Variants of a minibinder against an OmpR/PhoB-type domain

The target is an OmpR/PhoB-type domain-containing protein from Gammaproteobacteria.

Target sequence: MHLAKGKEYHFLNFQLVPDQARLLRQGVDVPLAPKTLHFLCLLIHAGNAVVSRDRLFDVLWEGRAVSDESLAQVVAQCRRALGDSAAQQKVIKTVPKLGFRFVPELRVVSAEEPTQL

Starting binder sequence: GPEDTPAAKEGFAALKFMLIELNFELQAVPDPNSPEGRETKGDIEPAVAQLRRKFPRGAAVLLERLRRKAQQ

This is the structural model for those sequences.
């Protein structure tokens, strides 16, 4: 699953730059493992819609048999990078039995948009 | 009974996944006695209590598994 080329995705005090595989917080790089960054991109691509657990296993582990612990670790790592937590769920929401969704309002910045707000 | 409903089974699965996530969050804290570590433990305790109260058999299995992994 991919995000549009030439776009930046802004939310809260973060900037996601998928073309450069970068996440920034207030302009400073936030280290994130490639799989965890891919997870975040999947949620952002879906907007505020739920991304199913099966979809996440298929995309991130390419159909290999992995445990719930593997997905839980990626989610925990992503939440920690975003200043979120399993208890707070202010950026990443767990939707019981279905999957996960991105909570914040997104602002998409495009060089082709004369008005960017 | 209401405990055997699909909603009850979904509640167990959701709480289980949350506790697994919280366990990973605690393991990521370098000092579990720091303010961050204490905050994570404070999130874990009520979730464990709820799991034991609502799903005692499932809780026993899950908590023993998490305890064993924490010792590795």
């Amino acid at each position: 699953m991919h995000l549009a080329k030439g776009k930046e995705y802004h939310f809260l005090n973060f900037q996601l730059v998928p073309d450069q595989a970068r996440l920034l917080r207030q302009g400073v790089d936030v280290p994130l493992a490639p799989k965890t960054l891919h997870f975040l991109c999947l949620l952002i691509h879906a907007g505020n819609a739920v991304v199913s657990r099966d979809r996440l296993f298929d995309v991130l582990w390419e159909g290999r048999a992995v445990s719930d612990e593997s997905l839980a670790q990626v989610v925990a790592q992503c939440r920690r990078a975003l200043g979120d937590s399993a208890a707070q769920q202010k950026v990443i929401k767990t939707v019981p039995k279905l999957g996960f969704r991105f909570v914040p309002e997104l602002r998409v910045v495009s060089a082709e948009e004369p008005t960017q707000l | 009974g209401p405990e055997d409903t699909p909603a009850a089974k979904e509640g167990f699965a959701a709480l289980k996944f949350m506790l697994i996530e919280l366990n990973f969050e605690l393991q990521a804290v370098p000092d579990p006695n720091s303010p961050e570590g204490r905050e994570t433990k404070g999130d874990i305790e009520p979730a464990v209590a709820q799991l034991r109260r609502k799903f005692p058999r499932g809780a026993a299995v899950l908590l023993e598994r998490l305890r064993r992994k924490a010792q590795q």

Every structure and every change in binding described here is a computed prediction, not a measurement.

What happens if the starting binder, our first working design, takes three mutations: glutamate 21 to tryptophan, alanine 28 to glutamate and lysine 69 to histidine? The calculation disfavors the variant. In the working design, Glu21 on the first helix forms a salt bridge with the target's Arg79, Ala28 lies against the target's Arg80, and Lys69 on the third helix pairs with the target's Glu69. Giving up charge pairs may be the cost, but the variant cannot be placed reliably, and no single mutation can be blamed.

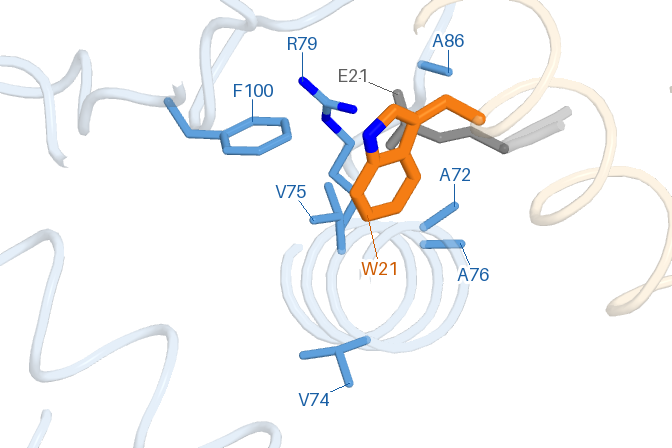
Glutamate 21 to tryptophan is overlaid on the earlier pose, with the old side chain gray, the new one orange, and target residues including Ala72, Val75 and Arg79 blue. Only one of the repeated predictions is pictured each time, with dashes for its possible hydrogen bonds; the discussion ignores those that don't recur across predictions.

How about glutamate 10 to arginine, alanine 14 to serine and phenylalanine 24 to tyrosine, all on the first helix? This set is also disfavored, and its position on the target is uncertain. Beforehand, Glu10 pairs with the target's Lys97, Ala14 grazes its Pro96, and Phe24 rests against its Glu69, Ala72 and Gln73. An arginine facing a lysine is a plausible liability, though it is not tested alone.

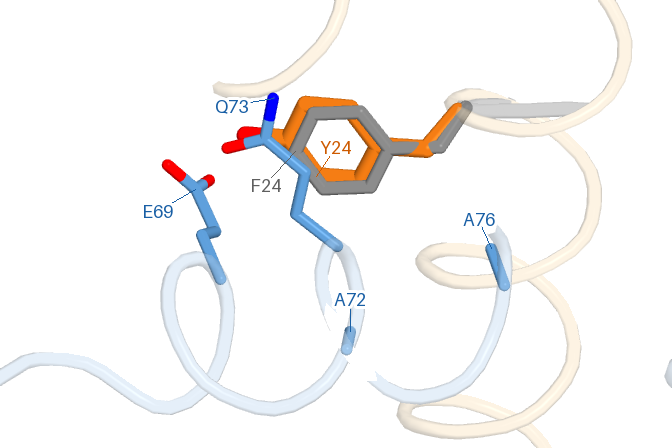
Phenylalanine 24 to tyrosine is shown beside the target's Glu69, Ala72, Gln73 and Ala76.

What does glutamate 36 to tyrosine do on the second helix? The calculation disfavors it. Glu36 forms a salt bridge with the target's Arg80, which a neutral ring cannot reproduce. With no dependable model of the new complex, it is unclear whether the missing charge or the added bulk matters.

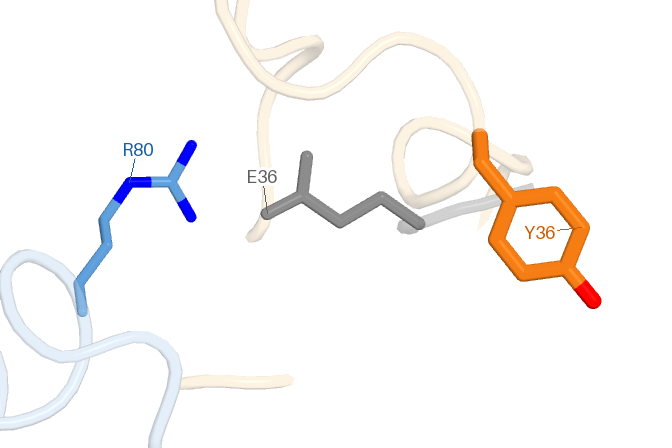
Glutamate 36 to tyrosine is overlaid on the earlier pose near the target's Arg80.

And if we change only phenylalanine 24 to aspartate? That variant is disfavored. A ring covering the target's Glu69, Ala72 and Gln73 gives way to a short acid, which would cover less surface and might repel Glu69. This is inferred from the old contacts, since the new arrangement is unresolved.

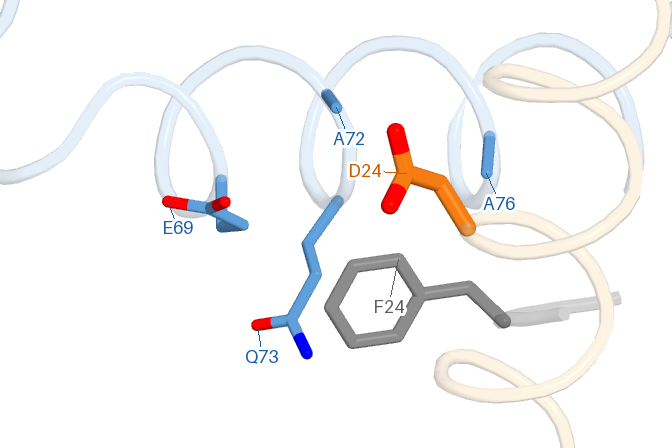
Phenylalanine 24 to aspartate appears with the target's Glu69, Ala72, Gln73 and Ala76.

What should we expect from methionine 18 to valine, alanine 28 to glutamate and glutamate 36 to aspartate? Together they are disfavored, so the starting sequence remains the working design. Met18 only brushes the target's Ala86, while Ala28 and Glu36 both meet its Arg80. Aspartate keeps the charge but has less reach, and a glutamate at 28 might crowd the site. The variant yields no trustworthy complex in which to check either idea.

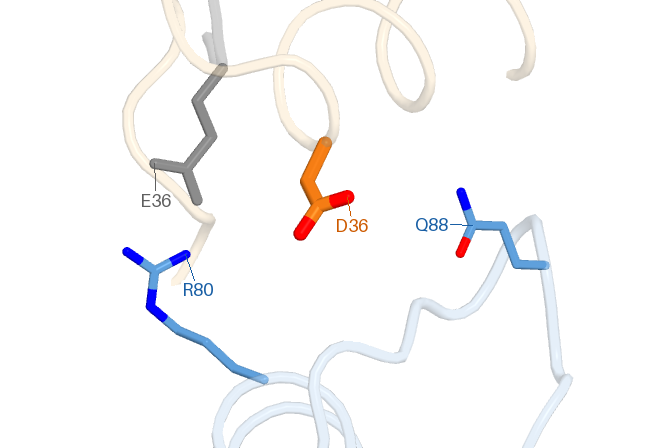
Glutamate 36 to aspartate is overlaid on the earlier pose by the target's Arg80 and Gln88.

How does alanine 14 to aspartate fare? It is strongly favored by the calculation and enters the working design. Where alanine hardly reaches the target's Pro96, Asp14 forms a salt bridge with the target's Arg53, sits against Pro96 and Lys97, and hydrogen bonds to the Lys97 backbone. A short carboxylate appears well matched to this spot, where a positive side chain and a loop backbone are both within reach.

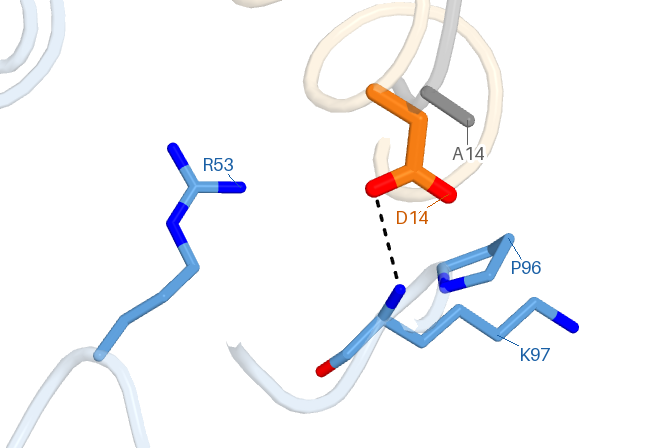
Alanine 14 to aspartate is shown with the target's Arg53, Pro96 and Lys97.

Farther along the first helix, what comes of glutamate 25 to isoleucine? The calculation strongly disfavors it. Glu25 lies against the target's Ser85 and hydrogen bonds to the backbone of Ala86. Isoleucine's side chain cannot make that bond and meets the target's Ala76 and Arg80 instead. The binder's Phe24 also trades target Ala72 for Gln77, and its Ala28 leaves Arg80, suggesting that the hydrogen bond helps hold the helix in register.

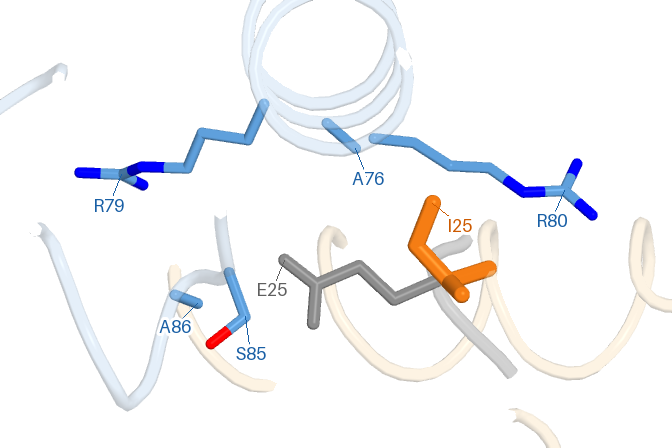
Glutamate 25 to isoleucine appears among the target's Ala76, Arg79, Arg80, Ser85 and Ala86.

What if we combine phenylalanine 17 to aspartate, glutamate 21 to isoleucine and valine 29 to tryptophan? The combination is strongly disfavored, with no convincing placement on the target. Phe17 normally nestles among the target's Arg53, Asp68, Leu71, Ala72 and Phe100, and Glu21 pairs with its Arg79. Val29, in a binder loop, merely skims the target's Arg80. Putting an acid in a partly hydrophobic site while removing a salt bridge seems costly, but the effects cannot be separated.

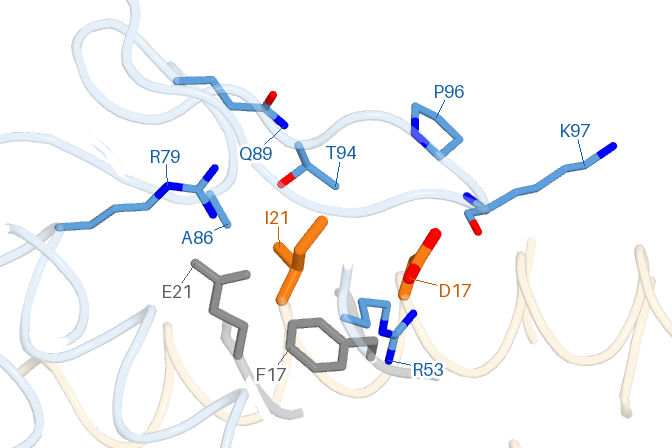
Glutamate 21 to isoleucine and phenylalanine 17 to aspartate are overlaid on the earlier pose near target residues including Arg53, Arg79 and Thr94.

How do lysine 16 to arginine, methionine 18 to tyrosine and isoleucine 20 to tyrosine act together? The calculation favors them, and all three are carried forward. Neither Lys16 nor Met18 has a steady partner, whereas Arg16 forms a salt bridge with the target's Asp68 and Tyr18 lies over its Ala86 and Ala87. Tyr20 meets the target's Asp68 and Glu69, where isoleucine meets Glu69 and Ala72. The first helix's wider reach may outweigh the contacts lost by Glu21 with target Val75 and by Leu22 with target Ala86.

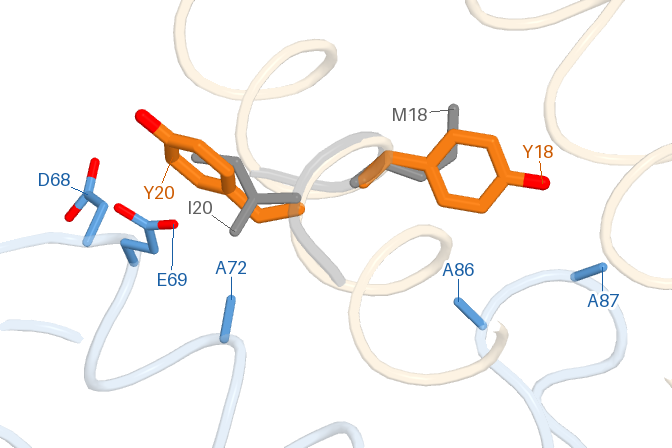
Isoleucine 20 to tyrosine and methionine 18 to tyrosine are shown with the target's Asp68, Glu69, Ala72, Ala86 and Ala87.

What follows from arginine 16 to aspartate, tyrosine 20 to asparagine and phenylalanine 24 to histidine? This variant is strongly disfavored. Asp16 and Asn20 find no lasting partners, and His24 keeps the target's Glu69 and Ala72 but loses Gln73. The binder's Phe17 and Glu21 pick up target Thr94, while its Glu10 and Asp14 lose contacts with target Lys97. Releasing the acidic patch around Asp68 may let the whole helix shift.

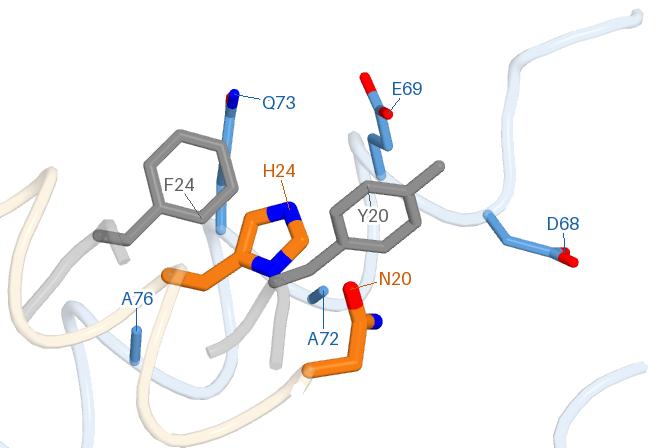
Phenylalanine 24 to histidine and tyrosine 20 to asparagine appear near target residues including Asp68, Glu69, Ala72 and Gln73.

Where does phenylalanine 24 to leucine land? It is disfavored by the calculation. Leucine keeps the target's Ala72 and Gln73 and exchanges Glu69 for Ala76. Elsewhere the binder's Glu10 gains a salt bridge with target Lys97, but Asp14 no longer rests against that lysine and Glu21 loses target Ala72. Hydrophobic character alone seems insufficient here, and a broad, flat ring may fit better.

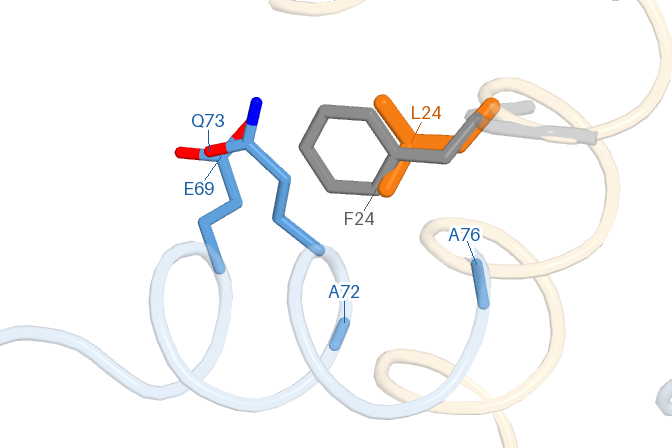
Phenylalanine 24 to leucine is shown against the target's Glu69, Ala72, Gln73 and Ala76.

On the second helix, what about aspartate 43 to leucine? The calculation is indifferent, and Asp43 stays. Aspartate leans on the target's Ala87, whereas leucine scarcely reaches it, and the binder's Tyr18 loses it too. Contact with this loop alanine apparently contributes little.

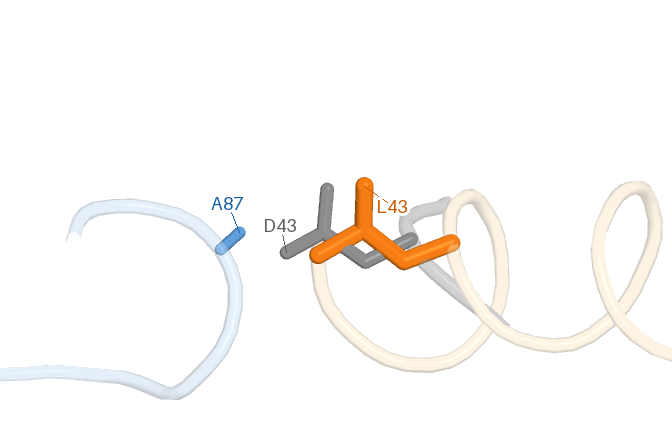
Aspartate 43 to leucine appears beside the target's Ala87.

What does phenylalanine 24 to tyrosine do by itself? It is neither favored nor disfavored, so Phe24 remains. Tyrosine still covers the target's Ala72 and Gln73, though not Glu69, consistent with a six-membered aromatic ring being what matters. This points to the mutations at 10 and 14 as the likelier trouble in the earlier variant containing Tyr24, although the working design has since changed.

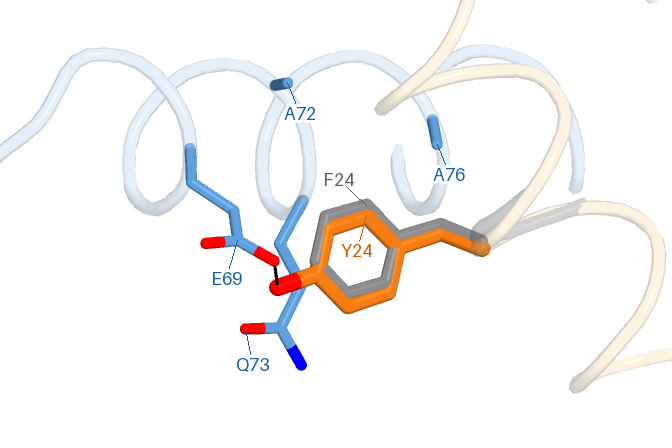
Phenylalanine 24 to tyrosine is drawn with the target's Glu69, Ala72, Gln73 and Ala76.

How does the calculation treat arginine 65 to glutamate, on the third helix? It favors the mutation, which joins the working design. Arg65 forms a salt bridge with the target's Glu69, and Glu65 instead puts a negative charge near that same acid. We would ordinarily expect repulsion, so the contacts do not explain this result.

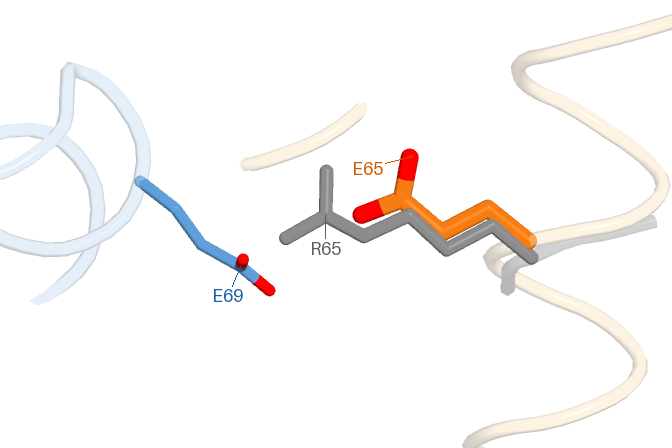
Arginine 65 to glutamate is shown near the target's Glu69.

What of another charge reversal, glutamate 36 to lysine? Predicted binding is about the same, and Glu36 is retained. The salt bridge with the target's Arg80 disappears, and Lys36 only grazes its Ser85. That bridge therefore looks dispensable in this design, so its loss alone may not explain the earlier result with Tyr36.

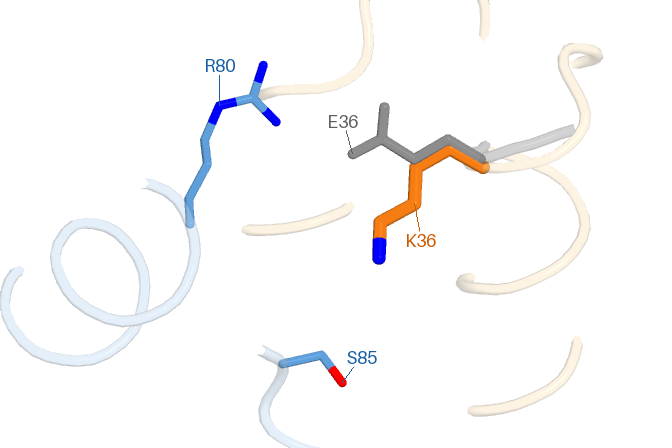
Glutamate 36 to lysine appears with the target's Arg80 and Ser85.

What happens with lysine 69 to arginine? The calculation shows no real preference, and the binder keeps Lys69. Either side chain forms a salt bridge with the target's Glu69, so they seem interchangeable. The binder's Glu65 is no longer close to that acid in the variant, with no evident benefit.

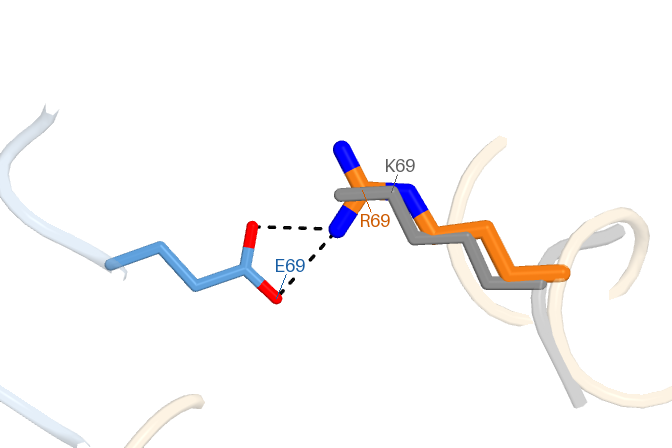
The binder's lysine 69 to arginine mutation is shown beside the target's Glu69.

Back on the first helix, how does arginine 16 to asparagine fare? It is disfavored. The shorter, neutral asparagine loses the salt bridge with the target's Asp68 and finds no stable replacement, and added contact between binder Lys69 and target Glu69 does not compensate. Because this mutation comes alone, it supports a contribution from Arg16 itself.

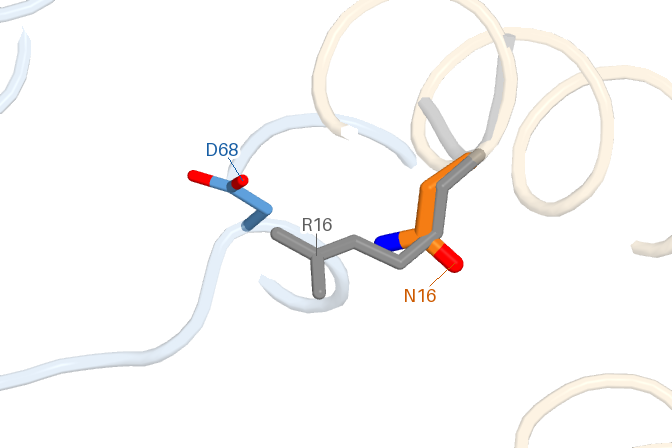
Arginine 16 to asparagine is drawn next to the target's Asp68.

What do we get from tyrosine 18 to tryptophan, phenylalanine 24 to arginine and aspartate 43 to glutamate? The calculation disfavors the set. Trp18 keeps the target's Ala86 and adds Thr94, Arg24 forms a salt bridge with its Glu69 and a hydrogen bond with Gln73, and Glu43 settles against its Ala87. Meanwhile the binder's Glu21 moves from target Ala72 and Ala86 to Thr94 and Phe100, and its Glu10 loses target Lys97. The new polar contacts may not repay this rearrangement and the loss of the phenyl ring.

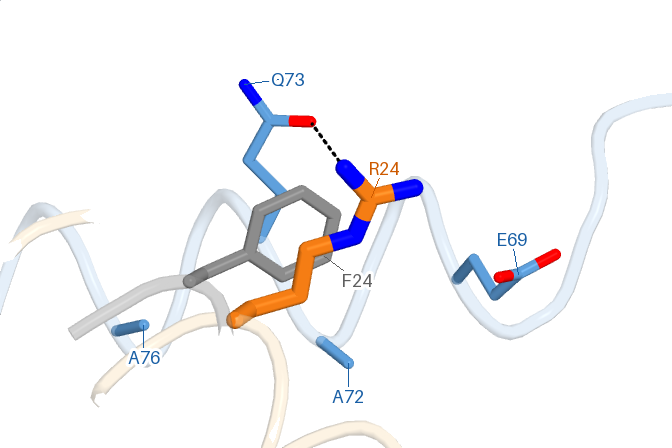
Phenylalanine 24 to arginine is shown with the target's Glu69, Ala72, Gln73 and Ala76.

The best design overall carries alanine 14 to aspartate, lysine 16 to arginine, methionine 18 to tyrosine, isoleucine 20 to tyrosine and arginine 65 to glutamate. The calculation strongly favors it over the start and models its interface with confidence.

Final binder sequence: GPEDTPAAKEGFADLRFYLYELNFELQAVPDPNSPEGRETKGDIEPAVAQLRRKFPRGAAVLLEELRRKAQQ

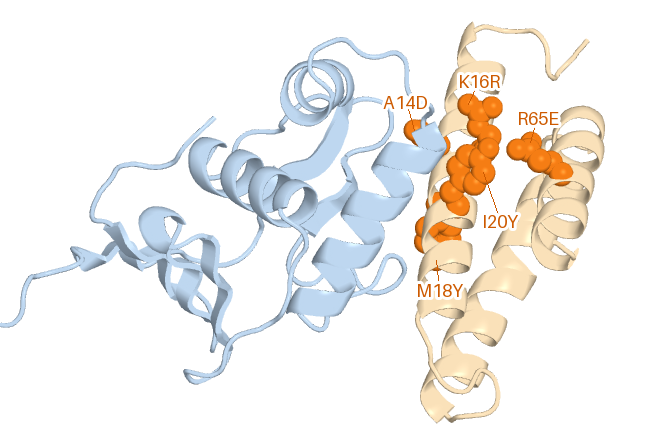
The whole final complex shows the target in pale blue, the binder in pale orange, and side chains that differ from the start as orange spheres.

So what does this target want from a binder? The predictions favor an interface carried mainly by the first helix, with charges matched locally. They favor aspartate at 14 for the target's Arg53 and Lys97 backbone, arginine at 16 for its Asp68, and glutamate at 25 for its Ala86 backbone. At 24 they favor phenylalanine or tyrosine, lying over the target's Ala72 and Gln73.

The favored design also has Phe17 in a partly hydrophobic site, Glu21 paired with the target's Arg79, and tyrosines at 18 and 20, although these positions are only ever changed in groups. The other helices appear more tolerant, accepting lysine at 36, leucine at 43 and arginine at 69, while glutamate at 65 is preferred for no reason visible in the contacts.

The predictions argue against aspartate or leucine at 24, isoleucine at 25, asparagine at 16 and tyrosine at 36. They also caution against judging a mutation by its own new contacts, since several disfavored variants gain a partner in one place while disturbing the first helix in another.